A minibinder against a transposase zinc-finger protein

The binder covered a largely nonpolar surface, formed by helices and bordered by loops bearing charged side chains. This surface belonged to a zinc-finger domain-containing protein of the IS204/IS1001/IS1096/IS1165 transposase family, from Actinomycetota. Every structure and binding outcome described here was computed, and none was measured.

Target sequence: MRATSLVKQMLALRSVTVIEVLVRPHELLIKLRLTRSRLVCPKCSYTTRSCYDTRTLDSRWRHLDIGTHQTWLSCQLRRLRCPTHGVITEAVPFARPVGESRFTRDFEHLVAWACAKMDKTTVTKLLRVAWRTVGTICERVVTPRARSQPS

Starting binder, 74 residues: NSGMSISVRPAINIISRAVYAYIEEPTEETAAEARKVYKIVMRDGGLSEDEKRQVRDAMAAILRENGFELDLEQ

Modelled complex:
Amino acid sequence: MRATSLVKQMLALRSVTVIEVLVRPHELLIKLRLTRSRLVCPKCSYTTRSCYDTRTLDSRWRHLDIGTHQTWLSCQLRRLRCPTHGVITEAVPFARPVGESRFTRDFEHLVAWACAKMDKTTVTKLLRVAWRTVGTICERVVTPRARSQPS
Amino acid sequence: NSGMSISVRPAINIISRAVYAYIEEPTEETAAEARKVYKIVMRDGGLSEDEKRQVRDAMAAILRENGFELDLEQ
Repeated sequence: MRATSLVKQMLALRSVTVIEVLVRPHELLIKLRLTRSRLVCPKCSYTTRSCYDTRTLDSRWRHLDIGTHQTWLSCQLRRLRCPTHGVITEAVPFARPVGESRFTRDFEHLVAWACAKMDKTTVTKLLRVAWRTVGTICERVVTPRARSQPS
Repeated sequence: NSGMSISVRPAINIISRAVYAYIEEPTEETAAEARKVYKIVMRDGGLSEDEKRQVRDAMAAILRENGFELDLEQ
């Protein structure tokens, strides 16, 4: 089994392909590509096959650890022109819109769960996340961004 | 607890952090911390019995592979 296939299996993320894995003593950097061809607006339900451009720098997110290693996801994303939201970076299935969080949804859920069960000092040590960041994540998870409201 | 649950992978992840801290520095304090984290997850994680078995198996494997015998249920 190739290392990229094993890592893909351990990630348990959908709609991605593992392109490259860089292993360091205490961290993994995993370069991904989205498998879907359509770009999705992160603010609404609009989708398109029309790519406005491709960002030159990868977006990066902290994900759940693998063994003793901190795991970082890296992905080159495209932008679309949304009729409502203008030129905007495409949504990813595993994280909030680019710029809103440096963490995957799975990681944020773990932090929020842990904070409900343990003191914050314990959470910061176990998950290796700074005190202020833990608070920010918990606010994000408890108070989801309003997307649309029934009318 | 009627609020949040976690799945087996995050459960293994957070317990293993405490177990590895014990392996790195095996003291009564790190052992107690590992037991505390384990018990919180197993009691309050909302895990099924099969998921709990997976957690137990994963922790046993980590401890065995590193040459330790820590009783997490103590």

The target's L110, W113, M118, L126 and L127 formed the nonpolar middle of the site, with D65, K117, D119 and R128 around it. The binder met them with its N-terminal loop and first two helices. Each trial made substitutions in the baseline, the best binder up to that point, and was judged against it.

Trial 1. The binder's second helix received E to L at position 33 and K to R at position 36. E33 had grazed target T122, and K36 target D119. The pair was predicted to stabilize the complex and entered the baseline. R36 formed a salt bridge with target D119 and a hydrogen bond to T122, while L33 brushed T122, K125 and L126. Binder N1 also reached target A116, and binder M4 gained a backbone hydrogen bond to W113. Arginine's ability to engage neighboring acceptors together was a plausible explanation, although neither substitution was tested alone.

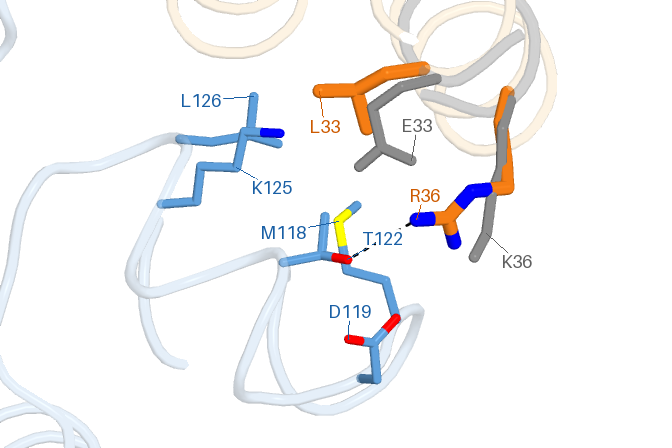
E33L and K36R near target D119, T122, K125 and L126, with old side chains in gray, new ones in orange and target residues in blue. Throughout, dashed lines are the polar contacts of just the one model drawn; the text goes by what most predictions agree on, which may be fewer bonds.

Trial 2. S to L at position 2 altered a loop residue that had no lasting contact with the target. Predicted binding was essentially unchanged, and the baseline stood. Leucine found no partner either, so its nonpolar bulk probably went unused.

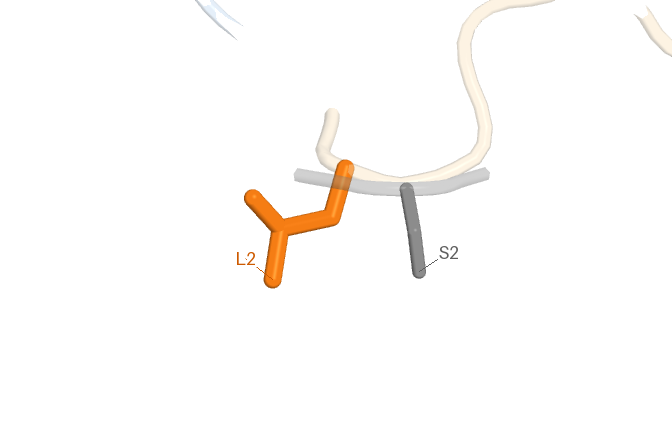
S2L, with the old binder overlaid on the new pose and no target residue near enough to draw.

Trial 3. In the same loop, S to E at position 5 replaced a residue whose backbone hydrogen-bonded to target H109. This was expected neither to help nor to hurt, and serine stayed. E5 kept the bond, as suited an interaction made by the main chain.

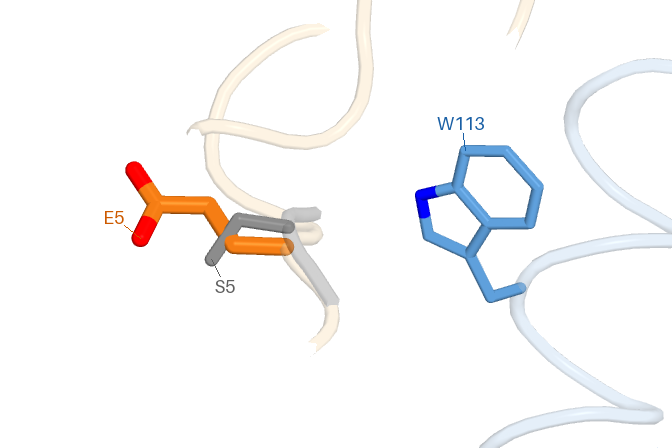
S5E beside target W113.

Trial 4. I to F at position 14, in the first helix, enlarged a side chain resting on target L110, L126 and L127. The complex was predicted to be about as stable as before, so isoleucine remained. F14 additionally reached target W113, A114 and M118, while binder N1 lost target A116 and binder R17 lost R128. The nonpolar patch apparently accepted a ring without rewarding it.

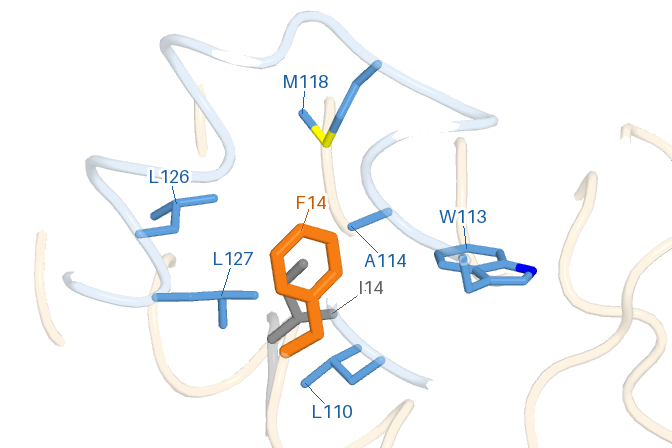
I14F among target L110, W113, A114, M118, L126 and L127.

Trial 5. I to E at position 6 was combined with P to H at position 10. The loop's I6 had lain against target W113, and the first helix's P10 against target L110. Together they were expected to hurt, and both were dropped. The binder moved: E6 only skimmed target H109, H10 met H109, L110 and W113, and binder M4 lost its hold on W113. Polar groups may have suited this nonpolar area poorly, but their separate effects were unresolved.

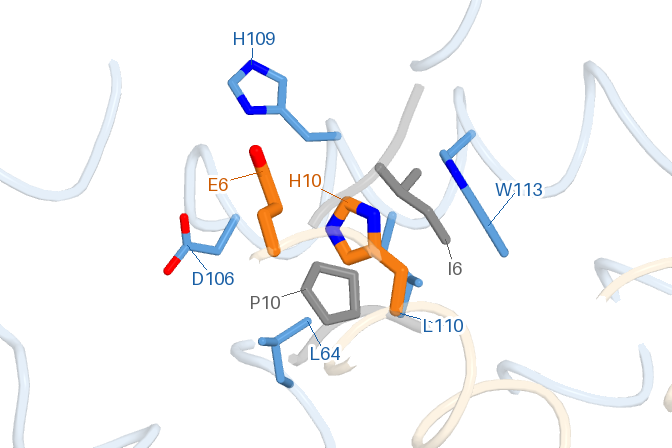
I6E and P10H near target H109, L110 and W113.

Trial 6. N to T at position 13 changed a first-helix residue that touched target L110 and hydrogen-bonded to the backbone of D65. The substitution was expected to help and joined the baseline. T13 sat against target D65 and L110 without that hydrogen bond. Its compact, partly nonpolar side chain may have fitted the boundary between an acidic loop and a leucine better than the amide had.

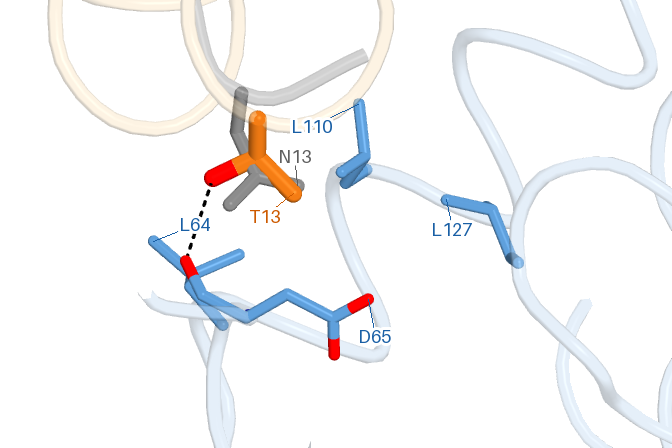
N13T with target L64, D65, L110 and L127.

Trial 7. I to S at position 6 accompanied P to L at position 10. I6 had contacted target W113, and P10 target L64 and L110. The combination was predicted to destabilize the complex greatly and was discarded. L10 kept proline's partners, but S6 made no lasting contact. Binder S5 lost its bond to target H109, and binder I40 left W113. Uncovering the tryptophan was a likely cost, though leucine could also have disturbed the fit.

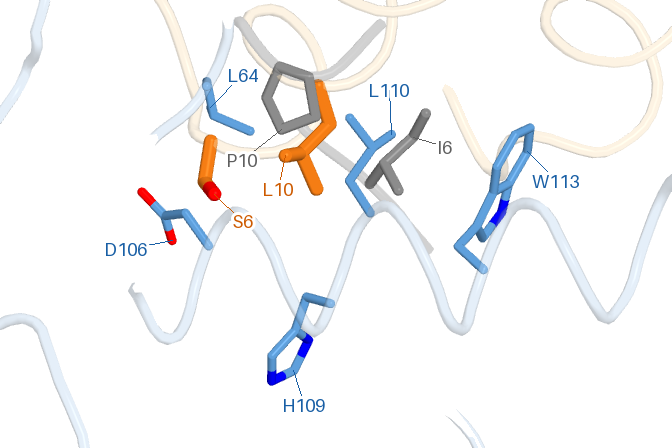
I6S and P10L near target L64, H109, L110 and W113.

Trial 8. R to Y at position 17 exchanged a first-helix residue that formed a salt bridge with target D65, hydrogen-bonded to the backbone of L126 and lay against the like-charged R128. Tyrosine was expected to hurt badly, and arginine was retained. Y17 hydrogen-bonded to target D65 and touched L126 and L127, but the salt bridge and backbone bond were gone. Those interactions evidently outweighed any repulsion from R128.

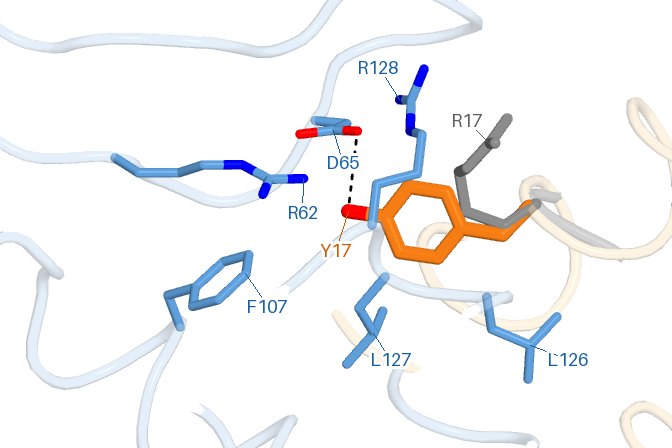
R17Y with target D65, L126, L127 and R128.

Trial 9. N to E at position 1 altered the binder's first residue, which had no persistent partner in this baseline. Predicted stability stayed level, and the substitution was not kept. E1 likewise remained free, probably leaving its charge in solvent. Binder R9 gained contacts with target Q9 and M10, to no evident benefit.

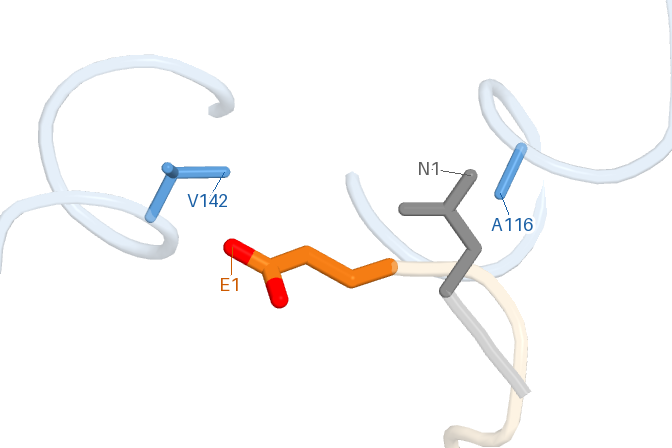
N1E near target A116 and V142, with the old binder overlaid on the new pose.

Trial 10. I to F at position 14 was repeated with binder T13 now present, where I14 touched target L110, M118, L126 and L127. Little change in stability was predicted, and the baseline held. F14 added target W113 and A114, suggesting again that isoleucine already covered the patch adequately.

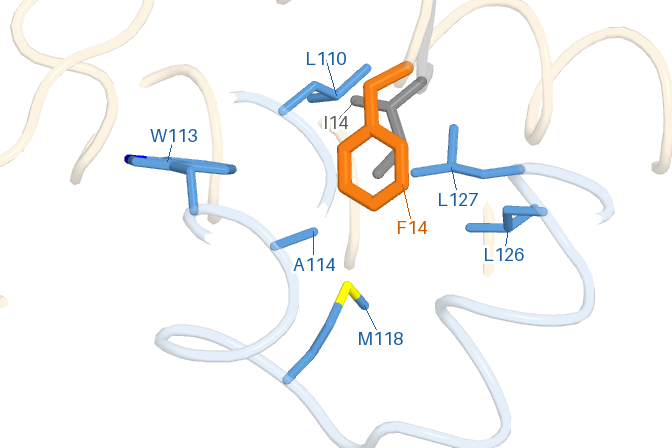
I14F with target L110, W113, A114, M118, L126 and L127.

Trial 11. I to H at position 6 was paired with V to I at position 41, in the second helix. Both original residues had leaned on target W113. A large destabilization was predicted, and neither was adopted. H6 lost contact, while I41 touched target W113 and M118. The binder settled differently, with its P10 leaving target L64 and L110 for W113 and its S5 losing the bond to H109. Losing the loop's isoleucine was again a possible cause, as was added bulk at position 41.

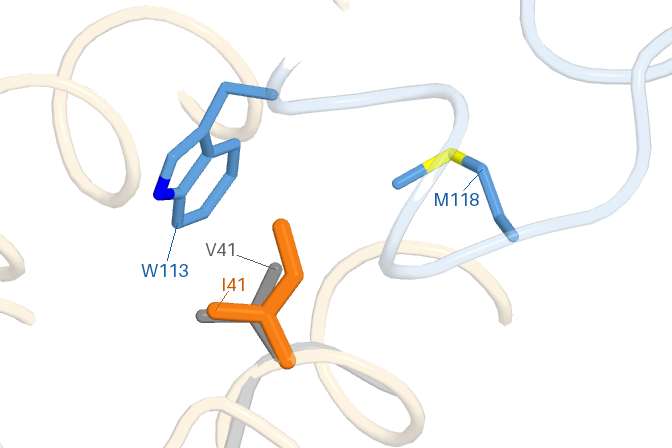
V41I beside target W113 and M118, with the old binder overlaid on the new pose.

Trial 12. D to R at position 44 reversed the charge of a second-helix residue lying against target K117. This was expected to make little difference, and aspartate stayed. R44 still touched the lysine despite their like charges. D44 had formed no salt bridge, which may explain the tolerance.

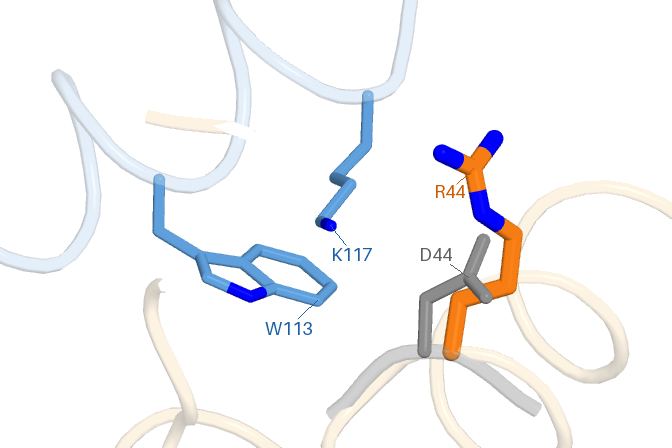
D44R near target W113 and K117.

Trial 13. T took the place of D at position 44, removing the charge beside target K117. The predicted effect was negligible, leaving the baseline intact. T44 maintained the contact, so acidic, basic and neutral residues all appeared acceptable here.

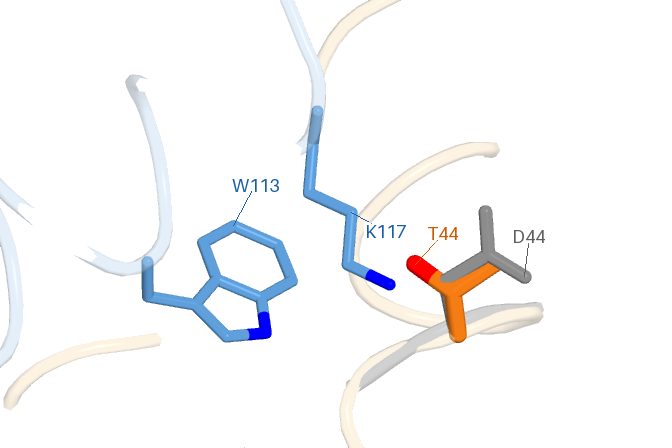
D44T near target W113 and K117.

Trial 14. L to K at position 33 replaced a residue in glancing contact with target T122 and L126. It was predicted neither to stabilize nor to destabilize the complex, and leucine was kept. K33 had no lasting partner, and binder I40 lost target W113. Leucine's light contacts therefore seemed dispensable, pointing indirectly to R36, or to removal of the glutamate, as the source of the gain in trial 1.

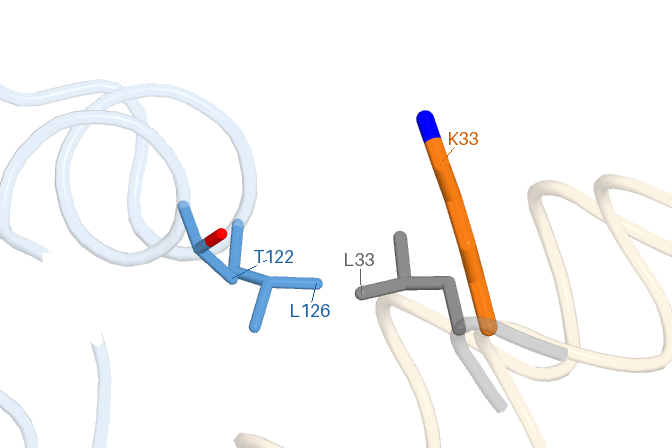
L33K near target T122 and L126.

Trial 15. T to W at position 13 put a large ring where threonine had met target D65 and L110. The complex was predicted to be much less stable, and threonine remained. W13 kept those partners, added target L64 and L127, and hydrogen-bonded to the backbone of D65. The contacts alone did not explain the loss, although the ring may have been too bulky for a site that accommodated asparagine and threonine.

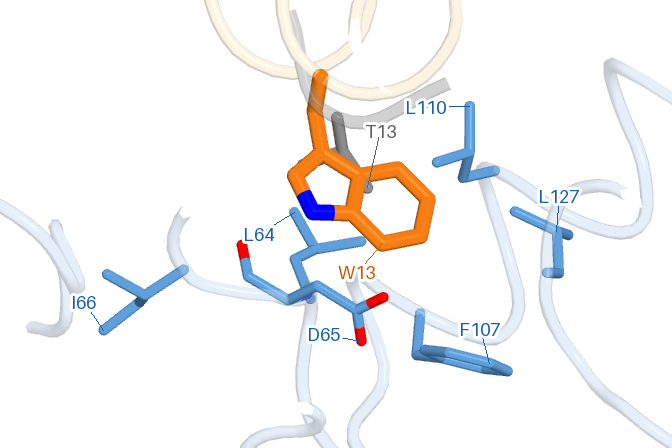
T13W among target L64, D65, L110 and L127.

Trial 16. The first helix received R to G at position 9 and P to I at position 10. R9 had hydrogen-bonded to the backbone of target M10, and P10 had rested on target L64 and L110. These substitutions were expected to hurt and were set aside. G9 lost the bond, and I10 additionally reached target D106 and H109. The binder was displaced, and its I14 left target L126 and L127. Glycine's flexibility or isoleucine's bulk could have upset the helix's placement.

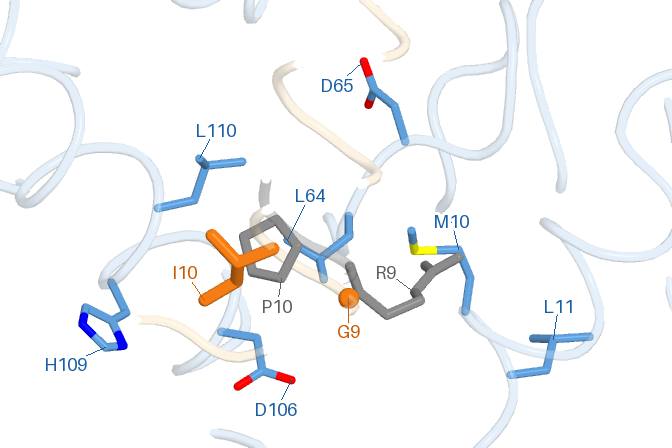
R9G and P10I near target M10, L64, D106, H109 and L110.

The best design overall came from trial 6 and carried N to T at position 13, E to L at position 33 and K to R at position 36. It was predicted to form a far more stable complex than the starting binder, with a confidently modelled interface.

Final binder: NSGMSISVRPAITIISRAVYAYIEEPTEETAALARRVYKIVMRDGGLSEDEKRQVRDAMAAILRENGFELDLEQ

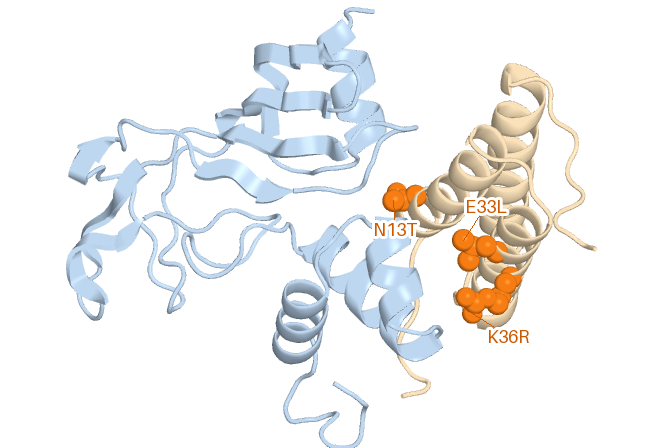
The whole final complex, with the target in pale blue, the binder in pale orange and side chains that differ from the start as orange spheres.

The predictions favored a nonpolar center, with binder M4, I6, I40 and V41 around target W113, binder P10 on target L64 and L110, and isoleucine or phenylalanine at position 14 over the target's leucines and M118. At the edges, they favored binder R17 against target D65 and the L126 backbone, a compact threonine at position 13, and probably R36 against target D119 and T122. Binder positions 1, 2, 5, 33 and 44 tolerated the alternatives tried from their baselines.

The predictions argued against tryptophan at position 13 and against trading the charge of R17 for tyrosine. They also disfavored every design with a polar residue at position 6 or without proline at position 10, although those substitutions were only tested in pairs. On this surface, touching more of the target was not enough to improve predicted binding.